The target is autolysin from Clostridium, and the binder is a nanobody whose residues are numbered sequentially along the chain shown.

Target sequence: MITGWKSINKKWYFFDEEGNKKSGWIQDGTTWYYLDDSGVMKNGLIKDGEASYFTNVNGAIQTGWIKYGENLYYANLNGVVQTGLVNIDGQPYTFSESGQLMNESTLPIKEAFISNLNTNLN

Starting binder sequence: EVQLVESGGGLVQAGGSLRLSCAASGFTSGIGPAYWYRQAPGKEREWVAAIMFNGRTDYADSVKGRFTISRDNSKNTVYLQMNSLKPEDTAVYYCNVDSQDSGGYVYDYWGQGTQVTVSS

Structure prediction before any mutation:
């Protein structure tokens, strides 16, 4: 019986203690992962209902400032990608409905605070 | 410059052990999931073992119970402990990792391989 994490052709799957392949959000230790409808762990931008999230190359949920593609995003402490008018560290920022930081933003964001999640994995 | 260098291969008698190392250098964000593959003469490259950043592992059925993949994230190094070696394990062993380059794009990277030869 297969339990725990399984890698097949570089795709990661998770099986519970009863051998069931899981999909959706799972927690392993202190870290949340997202598995698509086929059970494959996802990286990058995750849409789940009305909310969006980012996960890194290891599949782990991200928070804070995120660069993905040519755009900046911000995820709160629960990992939820922010939209509209948001105050971050005392400064206002405006994000599109897709979460992209809009160009009229005000102060420079220190690059050290930005997680870069672009992907070119096969 | 990113680089993966495998070491630890060699000639060993059946039933013996070897420990392979894969030292990663030049990776600004460290390495993500890591893998060992092997390719025997005349055969396709096949997957052997995988390890996530958090230490979770998986193995091909042919090596389960005999091989152990591990990693030391502080050294950006991945290991393969190979016990109870069989002539069928003879192959060039390759390290493969997922990681980000200096531009933030995630790619996979391959080492040059290390030869393991198991004599009967």
């Amino acid at each position: 019986m297969i339990t725990g994490w399984k890698s097949i052709n570089k795709k990661w799957y998770f099986f519970d203690e009863e051998g069931n392949k899981k999909s959706g959000w799972i927690q392993d230790g202190t870290t949340w992962y997202y598995l698509d409808d086929s059970g494959v762990m996802k990286n990058g931008l995750i849409k789940d209902g009305e909310a969006s999230y980012f996960t890194n190359v290891n599949g782990a949920i991200q928070t804070g400032w995120i660069k993905y593609g040519e755009n900046l995003y911000y995820a709160n402490l629960n990992g939820v990608v922010q939209t509209g008018l948001v105050n971050i560290d005392g400064q206002p920022y405006t994000f599109s409905e897709s979460g992209q930081l809009m160009n009229e933003s005000t102060l420079p964001i220190k690059e050290a605070f930005i997680s870069n999640l672009n992907t070119n994995l096969n | 410059e990113v680089q993966l260098v495998e070491s630890g291969g060699g000639l060993v008698q059946a039933g013996g052990s070897l420990r392979l190392s894969c030292a990663a250098s030049g990776f600004t964000s460290g390495i993500g999931p890591a893998y060992w593959y092997r390719q025997a003469p005349g055969k396709e490259r096949e997957w052997v073992a995988a390890i996530m950043f958090n230490g979770r592992t998986d193995y091909a059925d042919s090596v389960k119970g005999r091989f152990t993949i591990s990693r030391d994230n502080s050294k950006n190094t991945v290991y393969l402990q190979m016990n109870s070696l069989k002539p069928e394990d003879t192959a060039v062993y390759y390290c493969n990792v997922d990681s980000q380059d200096s531009g933030g794009y995630v790619y996979d990277y391959w080492g040059q391989g290390t030869q393991v030869t198991v004599s009967s």

Both the structures and the changes in binding described here were computed, and none was measured in an experiment.

The first variant carried M52L, a mutation in CDR2 of the starting design, and its predicted affinity decreased. Met52 had lain against Trp5, Trp12 and Met41 of the target. The leucine variant gave no pose reliable enough to show what replaced those contacts. Both side chains are nonpolar, so the loss may reflect leucine's different shape among these large neighbors. The starting design remained the running best.

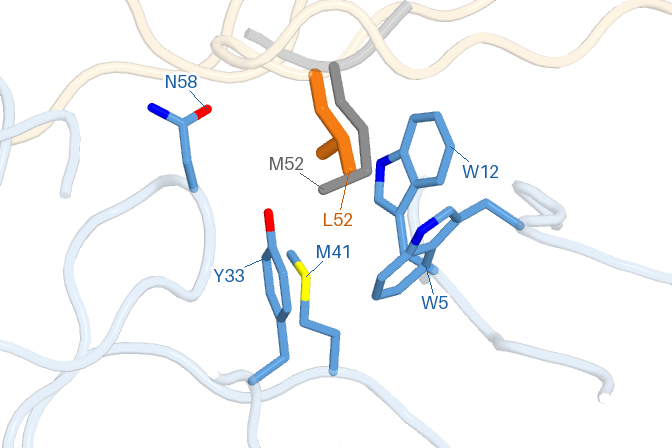
M52L in close-up, with the old side chain in gray, the new one in orange and target residues Trp5, Trp12, Tyr33, Met41 and Asn58 in blue. Throughout, dashed lines are the polar contacts of just the one model drawn; some don't hold up in repeat predictions, and the text doesn't count them.

P33S/Y35D changed two CDR1 residues of the starting design together, and predicted affinity decreased sharply. Pro33 had rested on the target's Val57, while Tyr35 had contacted Lys10 and hydrogen-bonded to Trp12. Neither new side chain could be placed with confidence. Aspartate's charge could in principle attract Lys10, but it lacks tyrosine's large aromatic surface, which may matter more here. The pair doesn't show which mutation did the harm, and the starting design was kept.

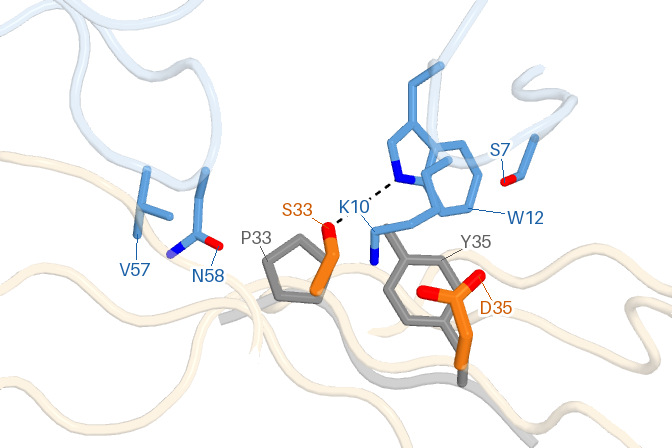
P33S/Y35D beside target residues Ser7, Lys10, Trp12, Val57 and Asn58.

With S29R, also in CDR1 and made on the starting design, predicted affinity increased. Ser29 had made no steady contact with the target. Arg29 lay against the target's Asn118 and hydrogen-bonded to both its side chain and its backbone. The likely reason is reach: arginine is long and rich in hydrogen-bonding groups, whereas serine is short. S29R was carried forward as the new running best.

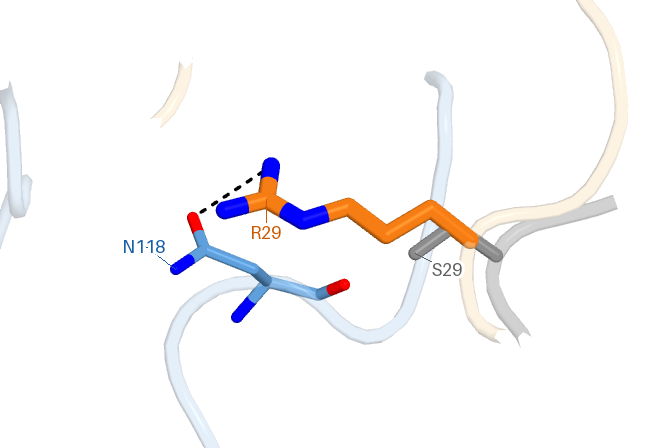
S29R beside target residue Asn118.

Next, V106F was added to the running best in CDR3, and predicted affinity was essentially unchanged. Val106 had touched only Val57 of the target; Phe106 spread over Asn43, Gly44, Asn56, Val57 and Tyr68. Meanwhile, Arg29 lost its packing against Asn118, which may have offset the gain from the larger aromatic ring. The running best still had valine at 106.

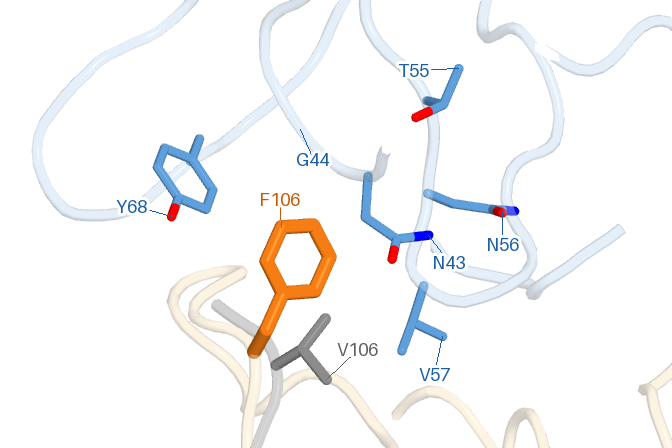
V106F beside target residues Asn43, Gly44, Thr55, Asn56, Val57 and Tyr68.

P33I/D98E paired a CDR1 mutation with one in CDR3, and predicted affinity held about level with the running best. Pro33 had packed against Trp12, Val57 and Asn58 of the target, and Ile33 kept the first and last of these. Asp98 had formed a salt bridge with Lys10, but Glu98 made only marginal contact with it. Both replacements preserve the general character of the original, nonpolar at 33 and acidic at 98, which may be why little changed. Neither was carried forward.

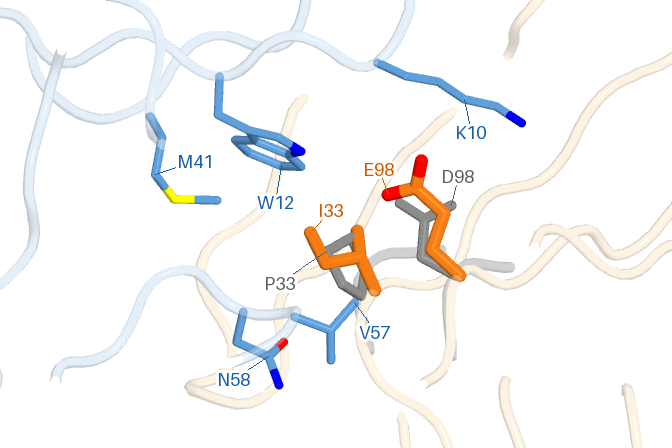
P33I/D98E beside target residues Lys10, Trp12, Met41, Val57 and Asn58.

R56H/S99D, one mutation in CDR2 and one in CDR3, was compared with the same running best; predicted affinity decreased sharply. Arg56 had packed on the target's Trp5 and paired its positive charge with Asp28. Ser99 had made only slight contact with Val57. The new contacts could not be read reliably. Histidine is shorter than arginine and mostly uncharged at neutral pH, so a weakened link to Asp28 is a plausible cause, though S99D may have contributed. The running best stood.

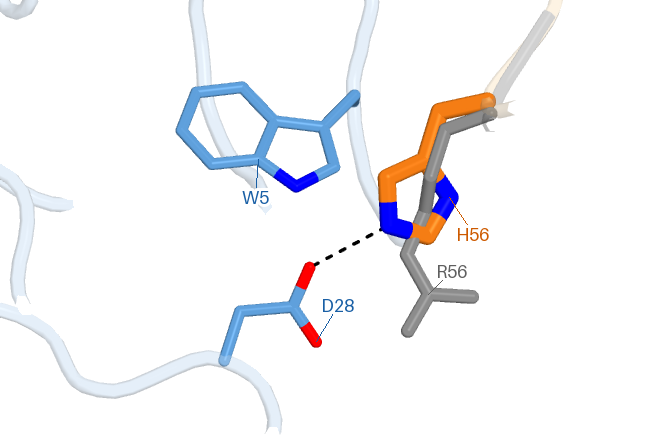
R56H beside target residues Trp5 and Asp28.

In N54M/D98Y, CDR2 and CDR3 were again altered together, and predicted affinity fell by a large margin. Asn54 had hydrogen-bonded to the target's Tyr33, and Asp98 had formed its salt bridge with Lys10. Methionine is a poor substitute for asparagine's hydrogen bonding, and tyrosine lacks aspartate's negative charge, so both losses may have counted. Their shares can't be separated, and neither mutation was retained.

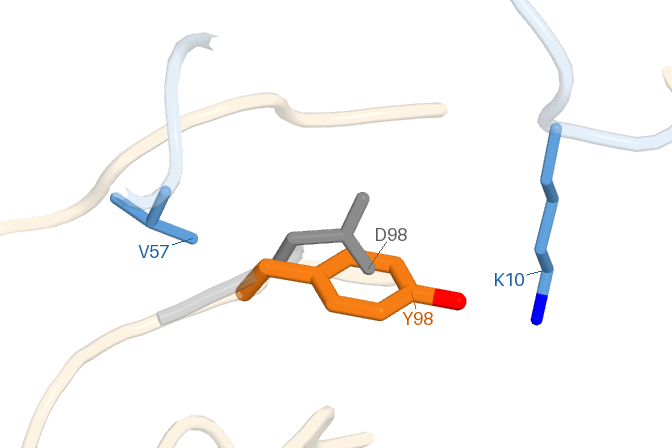
D98Y beside target residues Lys10 and Val57.

A50M/D108Q was tried on the running best, in CDR2 and CDR3, and its predicted affinity was far lower. Ala50 had sat against the target's Trp12, and Asp108 had paired with Lys10. No dependable pose emerged. Methionine may be too bulky where alanine had fitted, and glutamine gives up the charge that had faced Lys10. The result belongs to the pair, which was set aside.

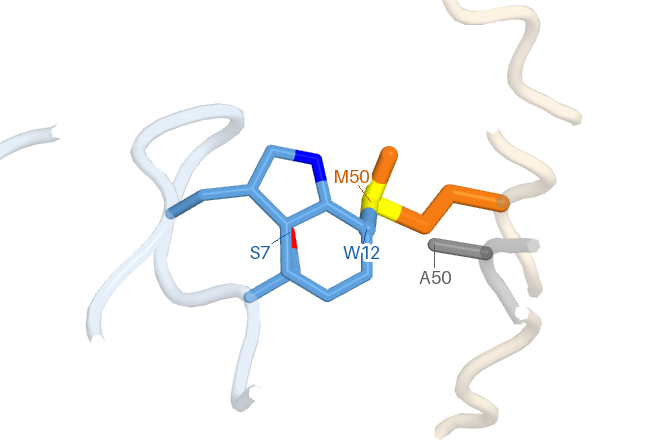
A50M beside target residues Ser7 and Trp12.

S99Y, a single CDR3 mutation, came next, and predicted affinity decreased. Ser99 had only grazed the target's Val57, and Tyr99 found no steady contact at all. Elsewhere, the binder's Tyr105 lost its packing against Tyr68. One inference is that the bulky ring was poorly accommodated here. The running best kept Ser99.

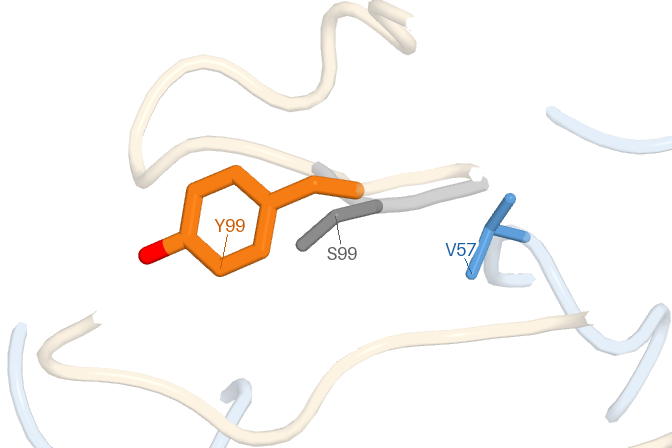
S99Y beside target residue Val57.

P33S was then tested by itself on the running best, and predicted affinity decreased sharply. Pro33 had contacted Trp12, Val57 and Asn58 of the target; Ser33 could not be placed with confidence. Serine is smaller and more polar than proline, so it probably offers less nonpolar surface to Trp12 and Val57. Proline stayed at 33.

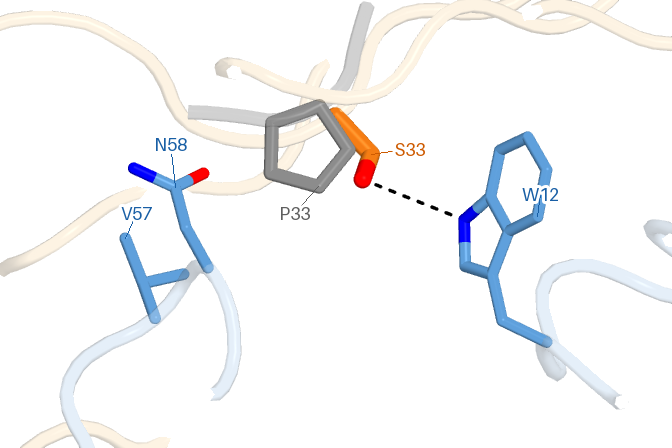
P33S beside target residues Trp12, Val57 and Asn58.

P33Q/G104D joined a CDR1 mutation to one in CDR3, and again predicted affinity fell far below that of the running best. Pro33 had made the same three contacts, while Gly104 had only brushed Lys67 and Tyr68 of the target. Glutamine's polar side chain may suit the nonpolar surroundings of position 33 poorly, but the added aspartate prevents a firm assignment. Neither mutation was adopted.

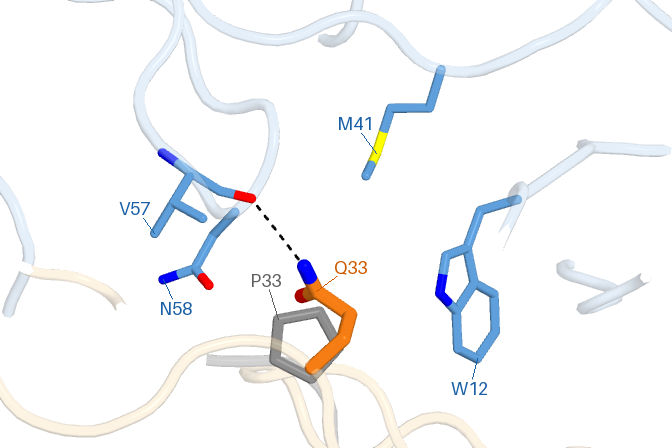
P33Q beside target residues Trp12, Met41, Val57 and Asn58.

G30F/I31L altered two neighboring CDR1 residues of the running best, and predicted affinity increased. Both original residues had barely met the target's Leu121. Phe30 now packed on Asn56, while Leu31 packed on Leu121 and made a backbone hydrogen bond to Asn58. Some contacts disappeared: Arg29 with Asn118, Phe53 with Leu121 and Tyr105 with Tyr68. The added nonpolar surface may have outweighed them, though the mutations were not tested apart. Both joined S29R in the new running best.

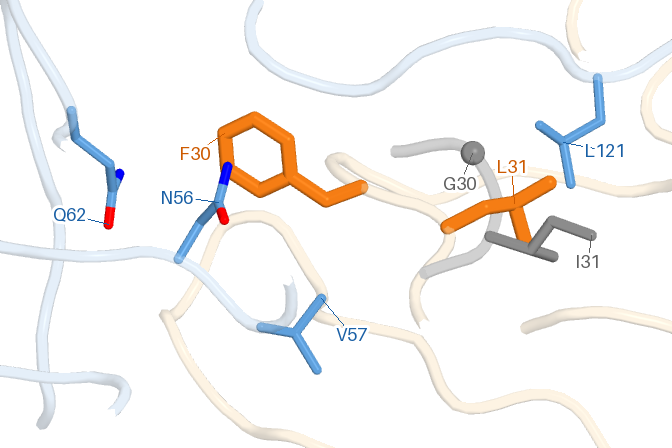
G30F/I31L beside target residues Asn56, Val57, Gln62 and Leu121, with the old binder laid onto the new pose.

On this background, N96Y changed a CDR3 residue, and predicted affinity decreased sharply. Asn96 had hydrogen-bonded to the target's Lys10, and the tyrosine variant gave no trustworthy contacts. Tyrosine is much larger than asparagine, so crowding near Lys10 is a reasonable inference. Asparagine remained in the running best.

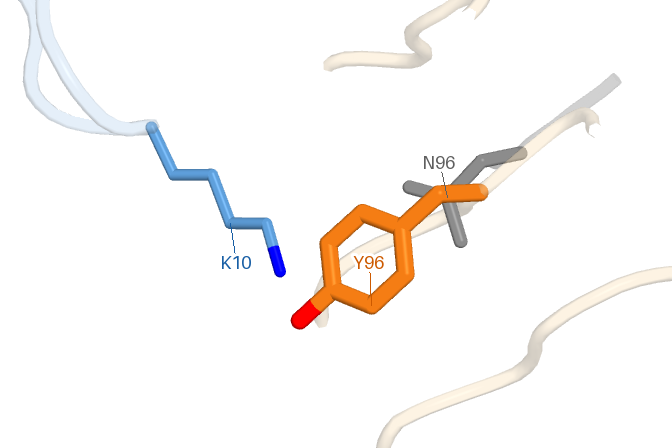
N96Y beside target residue Lys10.

Y35N, a single CDR1 mutation of the running best, brought another large decrease in predicted affinity. Tyr35 had packed on Lys10 and hydrogen-bonded to Trp12 of the target. Asn35 only skimmed Ser7 and Lys10. Asparagine is polar but small and not aromatic, so it probably cannot replace the surface that tyrosine supplied. Tyr35 was retained.

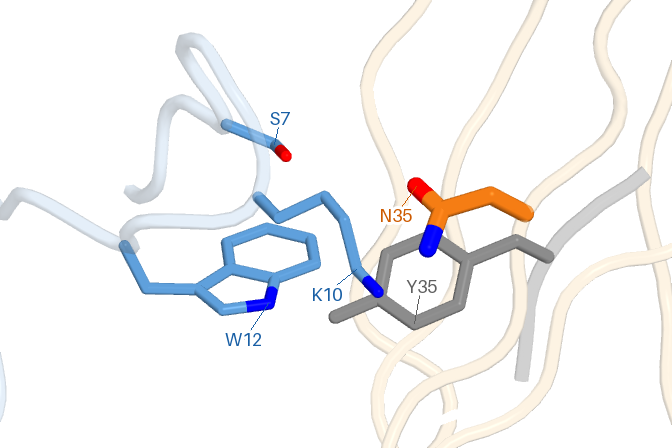
Y35N beside target residues Ser7, Lys10 and Trp12.

S99T/V106F placed two CDR3 mutations on the running best, and predicted affinity increased. Ser99 had made no steady contact, and Thr99 only just reached the target's Val57. Val106 had packed on Val57 alone, whereas Phe106 also covered Asn43 and Gly44. The larger aromatic surface may have helped, but V106F alone had been neutral on an earlier background, so neither the pairing nor the changed background can be singled out. Both mutations were carried forward.

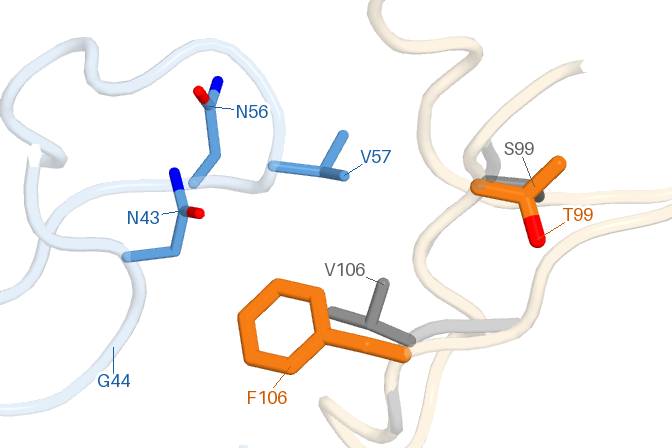
S99T/V106F beside target residues Asn43, Gly44, Asn56 and Val57.

P33I was now tried alone on the updated running best, and predicted affinity decreased sharply. Ile33 kept proline's contact with the target's Trp12 and added Asn58, so its own contacts don't explain the drop. Losses appeared elsewhere: Val2 and Gly26 let go of Leu121, and Phe27 of Asn120. These may account for the result, which differs from the neutral P33I/D98E on an earlier background. Pro33 stayed.

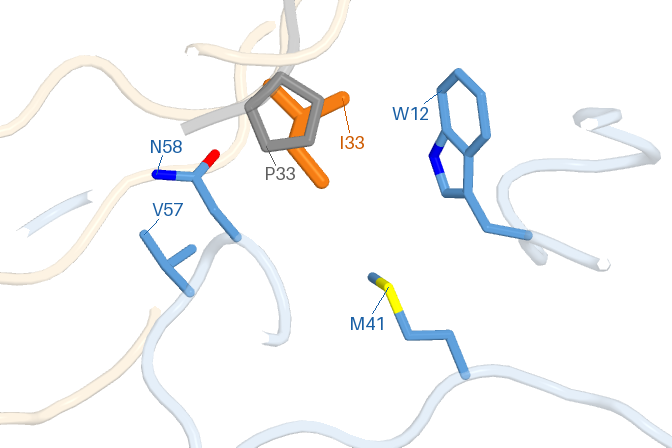
P33I beside target residues Trp12, Met41, Val57 and Asn58.

R29D/Y35N, both in CDR1, also lowered predicted affinity greatly relative to the running best. Arg29 had by then packed on Leu117, with a backbone hydrogen bond to Asn118; Tyr35 had kept its contacts with Lys10 and Trp12. The new pose was too uncertain to interpret. Y35N had been damaging alone, so loss of the tyrosine could explain much of this, and the effect of R29D remains unresolved. Neither was kept.

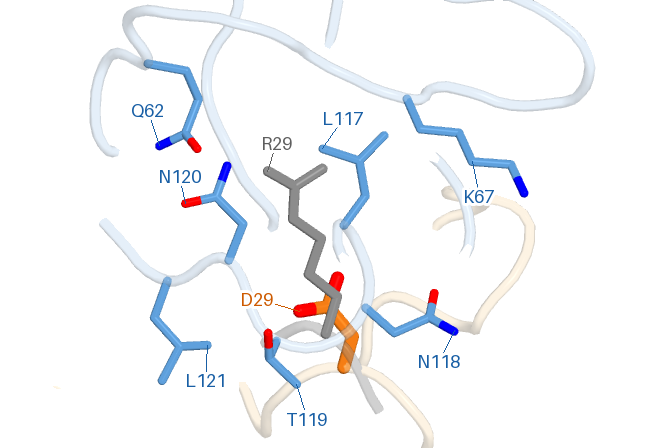
R29D beside target residues Gln62, Lys67, Leu117, Asn118, Thr119, Asn120 and Leu121.

T28A/P33I, another CDR1 pair on the running best, gave a large decrease in predicted affinity. Thr28 had packed on the target's Leu121 and shared a backbone hydrogen bond with Thr119; Ala28 held neither contact steadily. Ile33 again touched Trp12 and Asn58, and the contacts of Val2, Gly26 and Phe27 were lost again. Phe30 and Phe53 gained packing on Leu121, evidently without compensating. Since P33I alone had been similarly harmful, the part played by T28A is unclear. The running best was unchanged.

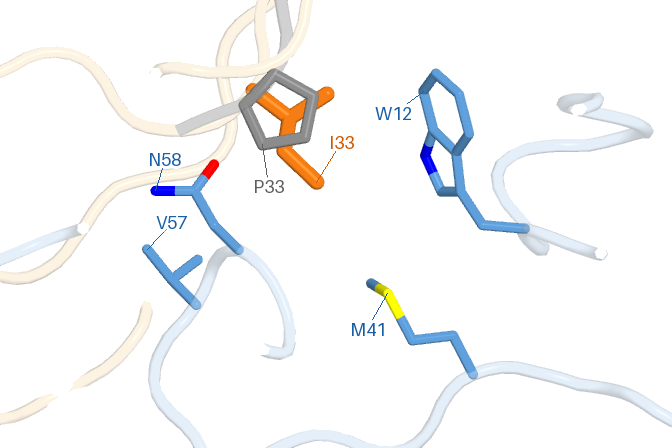
P33I beside target residues Trp12, Met41, Val57 and Asn58.

The overall best was therefore the variant carrying S29R, G30F, I31L, S99T and V106F. Its predicted affinity was far higher than that of the starting design, although its modelled interface was only moderately confident.

Best binder sequence: EVQLVESGGGLVQAGGSLRLSCAASGFTRFLGPAYWYRQAPGKEREWVAAIMFNGRTDYADSVKGRFTISRDNSKNTVYLQMNSLKPEDTAVYYCNVDTQDSGGYFYDYWGQGTQVTVSS

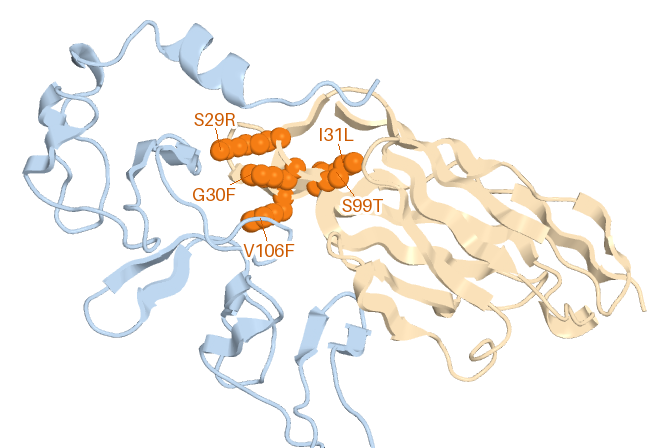
The whole complex, with the target in pale blue, the binder in pale orange and the side chains that differ from the starting design as orange spheres.

The predictions favor a binder that meets this target with aromatic, nonpolar and charged groups, each in its own place. Around the target's Trp12 and Lys10, Tyr35 is the clearest requirement: asparagine there was strongly unfavorable even alone. Asn96, beside Lys10, should not become tyrosine. Asp98 and Asp108 offer that lysine negative charge; losing it coincided with large decreases, though always alongside another mutation. Proline is the safest choice at 33, since serine failed alone and isoleucine was tolerated only in one earlier pairing. Met52 is preferable to leucine among Trp5, Trp12 and Met41, and a small residue at 50 seems prudent.

Arg56 suits Asp28, and Asn54 suits Tyr33, but the evidence for both comes from paired mutations. Asp58 forms a modelled salt bridge with the target's Lys6 and was never varied, so its importance is only inferred.

Along the target's stretch from Leu117 to Leu121, a long, polar arginine at 29 was favored over serine, and Phe30 with Leu31 was favored as a pair. At 106, phenylalanine covers more of the target than valine, but its benefit appeared only together with Thr99. At 99, a small side chain looks safer than tyrosine. The main things to avoid are trading away the aromatic ring at 35, removing charges that face opposite charges, and placing bulk where a small residue already fits.